# Reading a nanobody interface, mutation by mutation

The starting design is a 115-residue nanobody, modelled against a helix-turn-helix transcriptional regulator from Bacillota. It sits across two helical stretches of the target and their adjoining loops, using its framework as well as its three variable loops, the CDRs. All structures and outcomes here come from computation, and none from experiment.

Target: MSVSYKDLGIKIKNSRKEKNITTKTFAKLLNISVGQLSNIENGNYDVFKLELLYKISDLLDIPLEELLELNINYLKSFLDTTANNSKAQSNYITKLTNTLVISFLAVISNYNYDKNKAEVICNHLIKELNFVKKIHKD

Starting design: QVQLVESGGGLVQAGGSLRLSCAASGFTASSYTLYWYRQAPGKEREWVAAIFRRDGSTEYADSVKGRFTISRDNAKNTVYLQMNSLKPEDTAVYYCYVIKGGGYWGQGTQVTVSA

In silico complex, binder last:
């Protein structure tokens, strides 16, 4: 269900190694220090930005949802069971992501999970996130 | 089927220039980050340059920065490495590399820089 910082760091490190990118090269490509990259890969995040995760996702060609181990069927099952699952509070980003996905599933459930309407809603949400991103950069 | 074919290598005198090409097939080159690597005899393969898929920005190893330029021609589905002010230590086999799920290497092109 959730991704710990340690599990995420191990996945980044292993994927980087499998794809023939050294620590020094990867840090250069990400425009961060080798020490910061080591902290990320060991699950010790000193400074964290979502833009860095997108860049890691792009460089390793791993979709962000796969990197973060999001499983929409698992989250759908969570909606159908008790909210009493203590696994969901491991970190702040995981909690926010789960809240967003649960909200999205709640909305598309009103349309009986119609694929076309779900895609329209998802694309609209992505446009809103991109709009917020533009405002914040200024 | 992802394929990368390098060309443009050869023998050149120190201070000279070469332009390497990496023709991509089986995928759209502008949709992925492409890398140049090189391997000198008896040494490990080392990263040289990258061109990023999102914005086409570029990064270079310190040893080549200011001398080498990576670029992309989307109409030809080809990535280039312009190498200027070549030095004997630039002598290597140069490889194009892409990560598309897995990692894919070209066959390489030999660059030899004579004193």
């Amino acid at each position: 269900m959730s991704v710990s910082y340690k599990d995420l760091g191990i996945k980044i490190k292993n994927s980087r190694k499998e794809k023939n990118i050294t620590t020094k090269t990867f840090a250069k490509l990400l425009n961060i220090s080798v020490g910061q990259l080591s902290n990320i890969e060991n699950g010790n995040y000193d400074v964290f930005k979502l833009e860095l995760l997108y860049k890691i996702s792009d460089l390793l060609d791993i979709p962000l949802e796969e990197l973060l181990e999001l499983n929409i069927n698992y989250l759908k099952s969570f909606l159908d069971t008790t909210a009493n699952n203590s696994k969901a509070q491991s970190n702040y980003i995981t909690k926010l992501t789960n809240t967003l996905v649960i909200s999205f599933l709640a909305v598309i459930s009103n349309y009986n999970y119609d694929k076309n309407k779900a895609e329209v809603i998802c694309n609209h949400l992505i446009k809103e996130l991109n709009f917020v991103k533009k405002i914040h950069k200024d | 089927q992802v394929q990368l074919v390098e060309s443009g290598g050869g023998l050149v005198q120190a201070g000279g220039s070469l332009r390497l090409s990496c023709a991509a097939s089986g995928f759209t080159a502008s949709s992925y980050t492409l890398y140049w690597y090189r391997q000198a005899p008896g040494k490990e393969r080392e990263w040289v340059a990258a061109i990023f898929r999102r914005d086409g920005s570029t990064e270079y190893a310190d040893s080549v920065k200011g001398r080498f330029t990576i670029s992309r021609d989307n109409a030809k589905n080809t990535v280039y490495l312009q190498m200027n002010s070549l030095k004997p230590e630039d002598t290597a086999v140069y490889y194009c590399y892409v990560i598309k799920g897995g990692g894919y290497w070209g066959q390489g092109t030999q660059v030899t820089v004579s004193a």

Numbering is sequential along each chain and follows no antibody scheme. The binder's Y37, Y97 and W105 gather around the target's K19 and N20, with binder I99 and G101 nearby. Its Y35, W47 and F52 cover target L29, while its R53 and R54 face target D58.

Every mutation is in the binder. Each design is built from and compared with the template, meaning the best design so far.

## The edges of the site

In CDR1, Y32 rests against target D61. In CDR2, E59 only grazes target K28 and L29. Would you expect Y32R with E59P to loosen the binder's hold?

Result: No, the predicted hold is essentially unchanged, so the template stays. R32 forms a salt bridge with target D61 and P59 lies against target L29. Binder K65 no longer sits close to the like-charged target K28, but binder I99 loses target I21. Gains and losses may cancel.

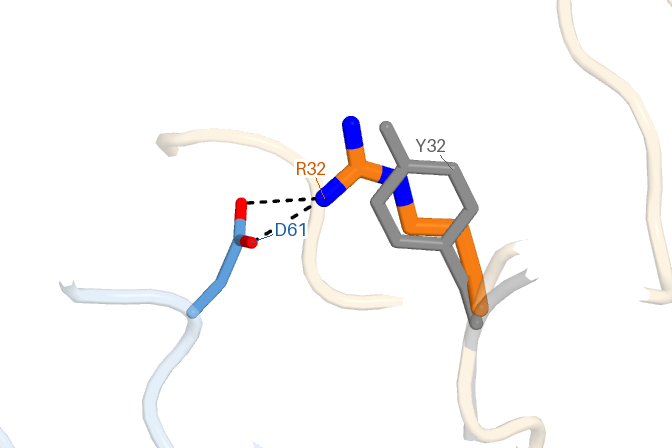
Y32R beside target D61, with the old side chain in gray, the new one in orange and the target's residues in blue. These views use one predicted model apiece and draw its polar contacts as dashes; the text counts only contacts that most of the models share.

## CDR3 and the residues facing the acidic patch

I99, in CDR3, nestles against target K19, I21 and L60. How does I99L alter the way the binder recognises the target?

Result: Predicted recognition worsens sharply, and no reliable bound arrangement emerges. Leucine is as large and as hydrophobic as isoleucine but branches one carbon farther from the backbone, so this spot may demand a particular shape.

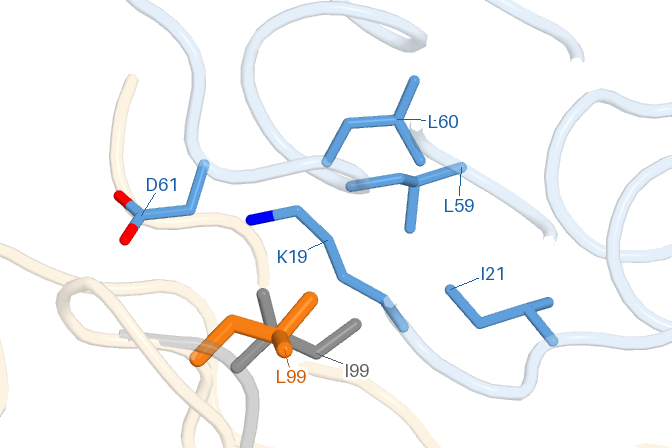
I99L among target K19, I21, L59, L60 and D61.

Y97, at the base of CDR3, hydrogen-bonds to the backbone of target K19. Does binding get worse or better with Y97F?

Result: Much worse, the prediction says, and the binder's placement becomes uncertain. Phenylalanine keeps the ring and lacks only the hydroxyl, which suggests that this hydrogen bond helps position the binder.

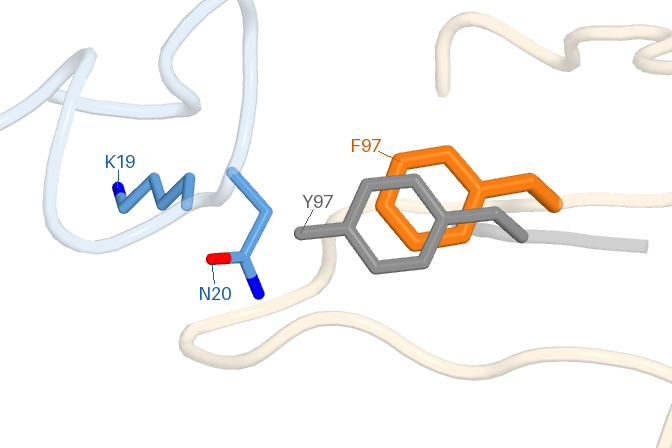
Y97F near target K19 and N20.

T33, in CDR1, just brushes target L59, while I99 meets target K19, I21 and L60. Would a design with T33I and I99Y bind less well than the template?

Result: Yes, far less well by prediction, with no trustworthy complex to inspect. A tyrosine may be too bulky where even leucine fares badly, though the effect of T33I cannot be separated out.

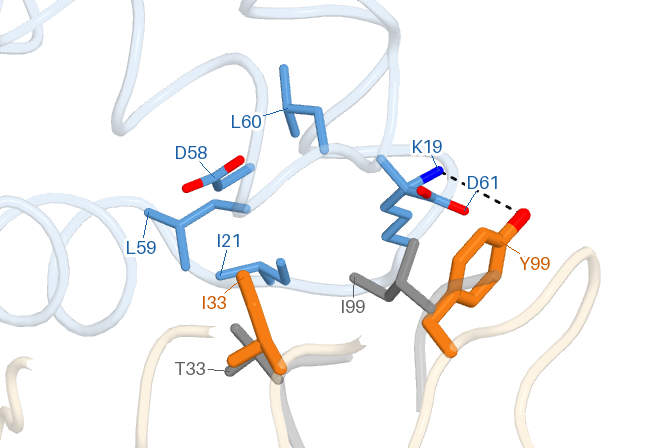
I99Y and T33I with target K19, I21, D58, L59, L60 and D61.

In CDR2, R53 and R54 both lie against target D58 and form salt bridges with it, and R53 also pairs with target D61. After R53Y and R54T, does the binder attach better than before?

Result: No, it is expected to attach much less well, and its position cannot be established. Removing both positive charges plausibly leaves this acidic patch short of partners. The pair does not tell us whether each arginine is needed.

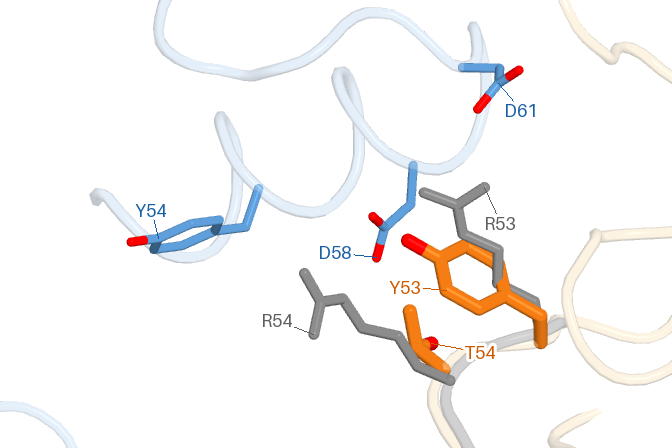
R53Y and R54T, laid onto the earlier design's pose, with target Y54, D58 and D61.

I99 offers a purely hydrocarbon surface to target K19, I21 and L60. Is there any binding benefit from I99N?

Result: None. It is a large predicted liability, and the model finds no convincing fit. Asparagine's polar amide is probably a poor match for these carbon-rich neighbours. Together with the leucine and tyrosine designs, this suggests that both shape and hydrophobicity matter here.

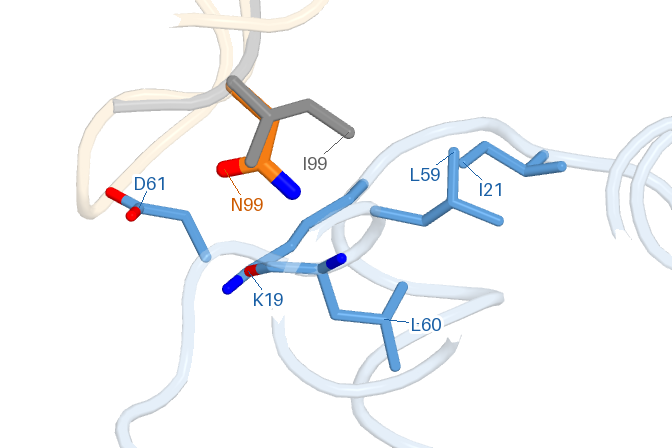
I99N, laid onto the earlier design's pose, among target K19, I21, L59, L60 and D61.

## Around the target's D58, L59 and D61

R54 leans on target D58 and pairs with its charge, while E59 hardly reaches target K28 and L29. Would you expect R54W with E59P to loosen the hold?

Result: No, the predicted hold tightens, and this design becomes the template. W54 spreads over target K55, D58 and L59, whereas P59 only skims target L29. Binder R53 gains a hydrogen bond to the backbone of target D58, binder Y97 gains one to target N20, and binder Y32 eases away from target D61. The broad tryptophan ring may cover enough of the helix to repay the lost salt bridge, although the two mutations arrive together.

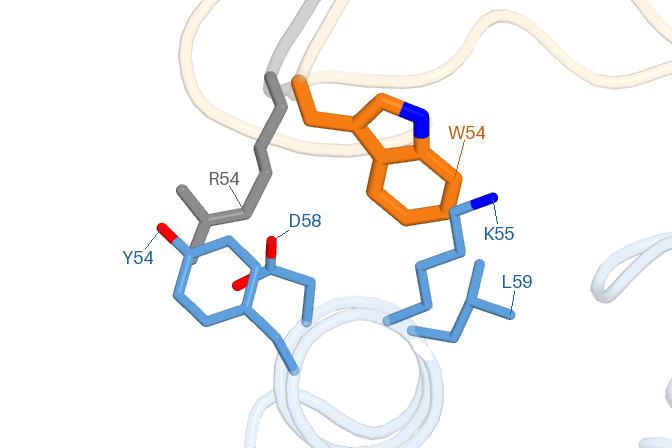
R54W with target Y54, K55, D58 and L59.

In this template, Y32 makes only faint contact with target D61. How does Y32R alone alter recognition?

Result: Predicted recognition improves, and R32 joins W54 and P59 in the template. It forms a salt bridge with target D61, while binder R53 gives up its own bridge to D61 and its hydrogen bond to the backbone of target D58. Each aspartate now has its own arginine, which may be a more comfortable arrangement.

This design differs from the earlier Y32R and E59P design only by R54W. Since that one merely matched the start, the tryptophan appears to make a real contribution in this setting.

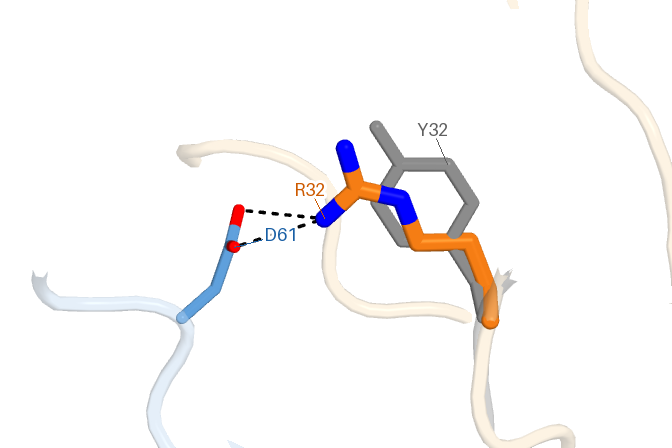
Y32R beside target D61.

## The leucine patch and the periphery

L34, in CDR1, has no lasting contact with the target. F52, in CDR2, lies across target L29 and L59. Does binding get worse or better with L34M and F52I?

Result: Better, according to the prediction, and both mutations enter the template. M34 still makes no stable contact. I52 touches only target L29, and binder T33 now settles against target L59. The smaller isoleucine may let CDR1 move closer, or methionine may adjust the loop from within. Neither can take the credit alone.

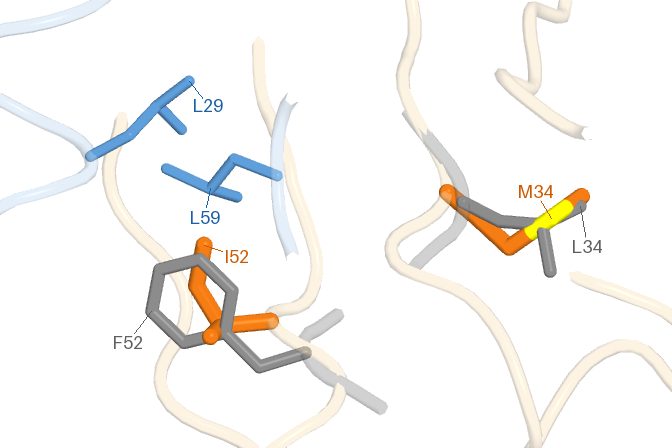
F52I and L34M with target L29 and L59.

Neither A29 in CDR1 nor G102 in CDR3 makes regular contact with the target. Would A29F with G102S make the binder bind less well than the template?

Result: No, it is predicted to bind about as well, and the template is kept. Neither new side chain engages the target, which probably explains the tolerance. Binder P59 comes to rest on target L29 without any clear gain.

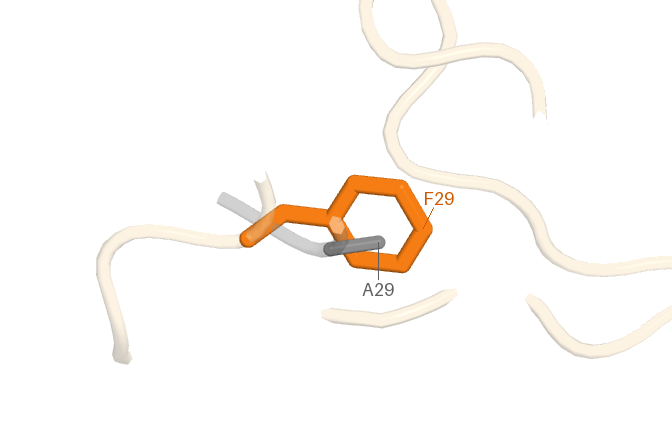
A29F, with no target residue close enough to be drawn.

The template therefore still has A29, clear of the target. After A29F alone, does the binder attach better than before?

Result: No, predicted attachment is about as before, and the template stands. Binder P59 again meets target L29, but the new ring finds no partner. Added hydrophobic surface presumably helps only when it has something to cover.

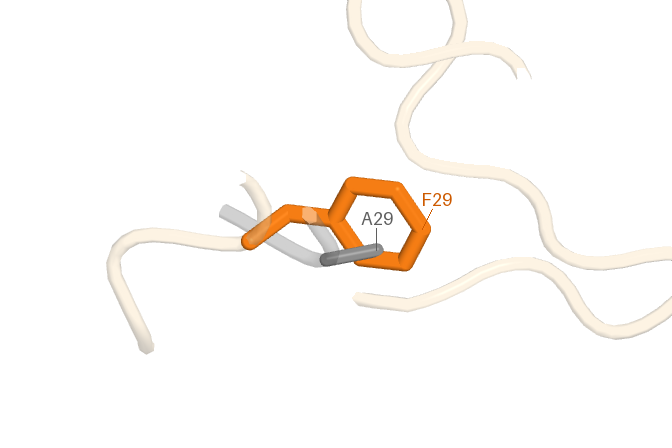
A29F alone, with no target residue near enough to show.

## CDR1 and CDR3 around the target's loops

R32 holds the salt bridge with target D61, and Y35, also in CDR1, presses on target L29. Is there any binding benefit from R32G with Y35I?

Result: None. The pair carries a heavy predicted penalty and yields no dependable bound structure. Glycine removes the charge and makes the loop more flexible, while isoleucine lacks the reach of tyrosine. Either change, or both, could be responsible.

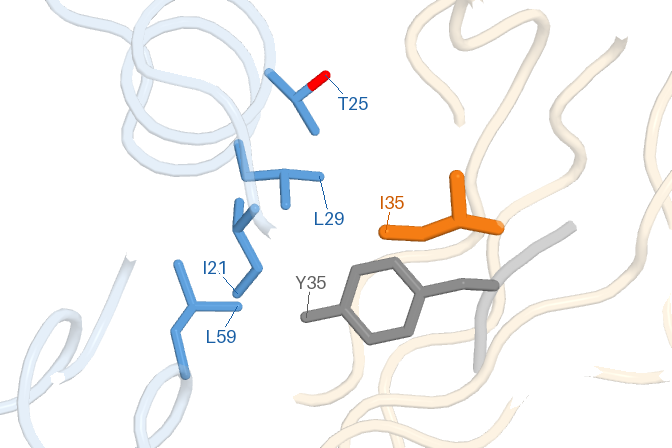
Y35I with target I21, T25, L29 and L59.

T33 now rests on target L59, and Y97 hydrogen-bonds to both target N20 and the backbone of target K19. Would you expect T33I with Y97R to loosen the hold?

Result: Yes, the modelled hold loosens, and the design is set aside. I33 touches target D58 and L59, and binder I99 regains target I21. R97 keeps the bond to target K19 but loses the one to N20. Binder Y37 and W105 also lose target N20, and binder I52 leaves target L29. The disruption around N20 may outweigh the added packing, though the two mutations cannot be judged separately.

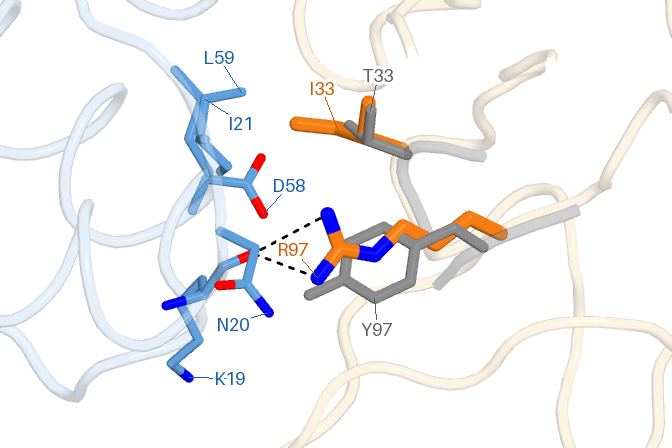
Y97R and T33I with target K19, N20, I21, D58 and L59.

Y97 links to target K19 and N20, while G101 in CDR3 uses its backbone to hydrogen-bond to target K19 and D61. How do Y97K and G101P alter recognition?

Result: Predicted recognition worsens greatly. K97 keeps only the bond to the backbone of target K19, and P101 rests on target D61 without either of glycine's bonds. Binder Y60 gains a backbone hydrogen bond to target K28, but binder I52 loses target L29 and binder W105 loses target N20. Proline has no backbone NH to donate and lysine has no ring, so both may contribute.

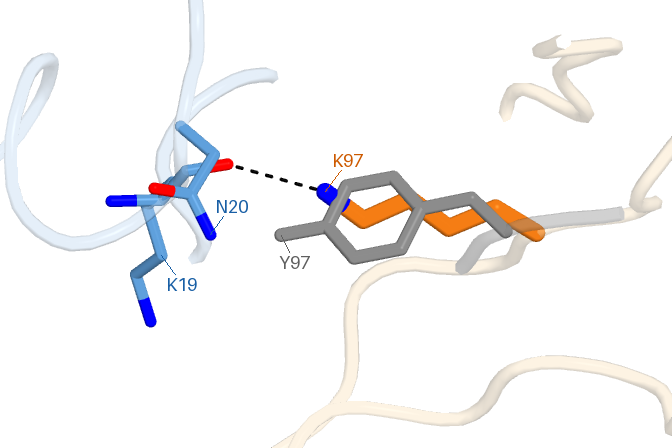
Y97K near target K19 and N20.

G102 sits next to G101 but has no consistent contact with the target. Does binding get worse or better with G102S alone?

Result: Most likely neither, as predicted binding stays level, and the template is retained. Serine also stays off the target, and the loop seems to have room for a small side chain here.

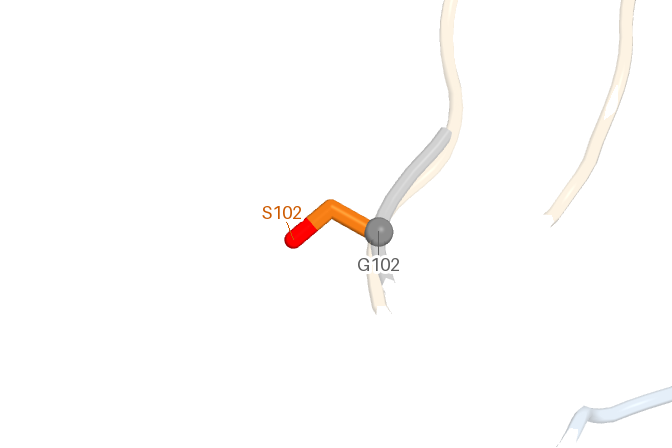
G102S, with no target residue close enough to be drawn.

Y97 reaches target N20 and the backbone of target K19, alongside binder Y37 and W105. Would the Y97E design bind less well than the template?

Result: Yes, it is predicted to bind far less well. E97 makes no sustained contact, and binder Y37 and W105 both lose target N20. Glutamate is shorter than tyrosine and, when charged, cannot donate a hydrogen bond. Considering all the replacements here, the site seems to favor a donor held in place by a rigid ring.

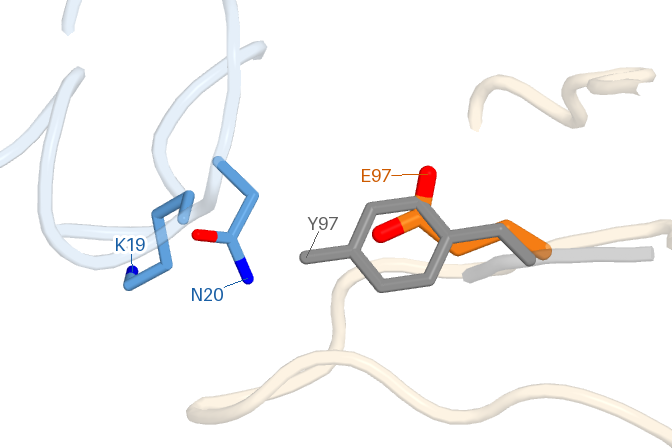
Y97E near target K19 and N20.

## What this target wants from a binder

The best design carries Y32R, L34M, F52I, R54W and E59P. Its predicted binding is far better than that of the start, although its modelled interface is only moderately certain.

Final design: QVQLVESGGGLVQAGGSLRLSCAASGFTASSRTMYWYRQAPGKEREWVAAIIRWDGSTPYADSVKGRFTISRDNAKNTVYLQMNSLKPEDTAVYYCYVIKGGGYWGQGTQVTVSA

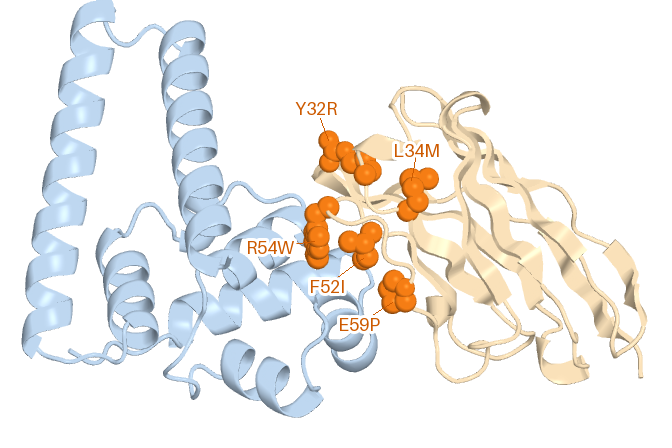
The whole final complex, with the target in pale blue, the binder in pale orange and the side chains that differ from the start as orange spheres.

At the target's K19 and N20, the predictions favor a precise fit: tyrosine at binder position 97, supported by Y37 and W105, and the branched hydrophobic shape of isoleucine at 99. Glycine at 101 supplies backbone hydrogen bonds to target K19 and D61.

At the acidic patch, they favor binder R32 for target D61 and binder R53 for target D58, with a broad aromatic, W54, over target K55, D58 and L59. Binder Y35, W47 and I52 give target L29 a hydrophobic cover, binder T33 meets target L59, and binder D62 pairs with target K28. The separate value of M34, I52 and P59 remains unresolved.

The predictions argue against replacing the binder's Y97 or I99, even with close relatives. They also disfavor removing both CDR2 arginines, shrinking positions 32 and 35 together, and introducing proline at 101, though that was tried only alongside Y97K. Binder positions 29 and 102 tolerate the changes tried, with no predicted gain.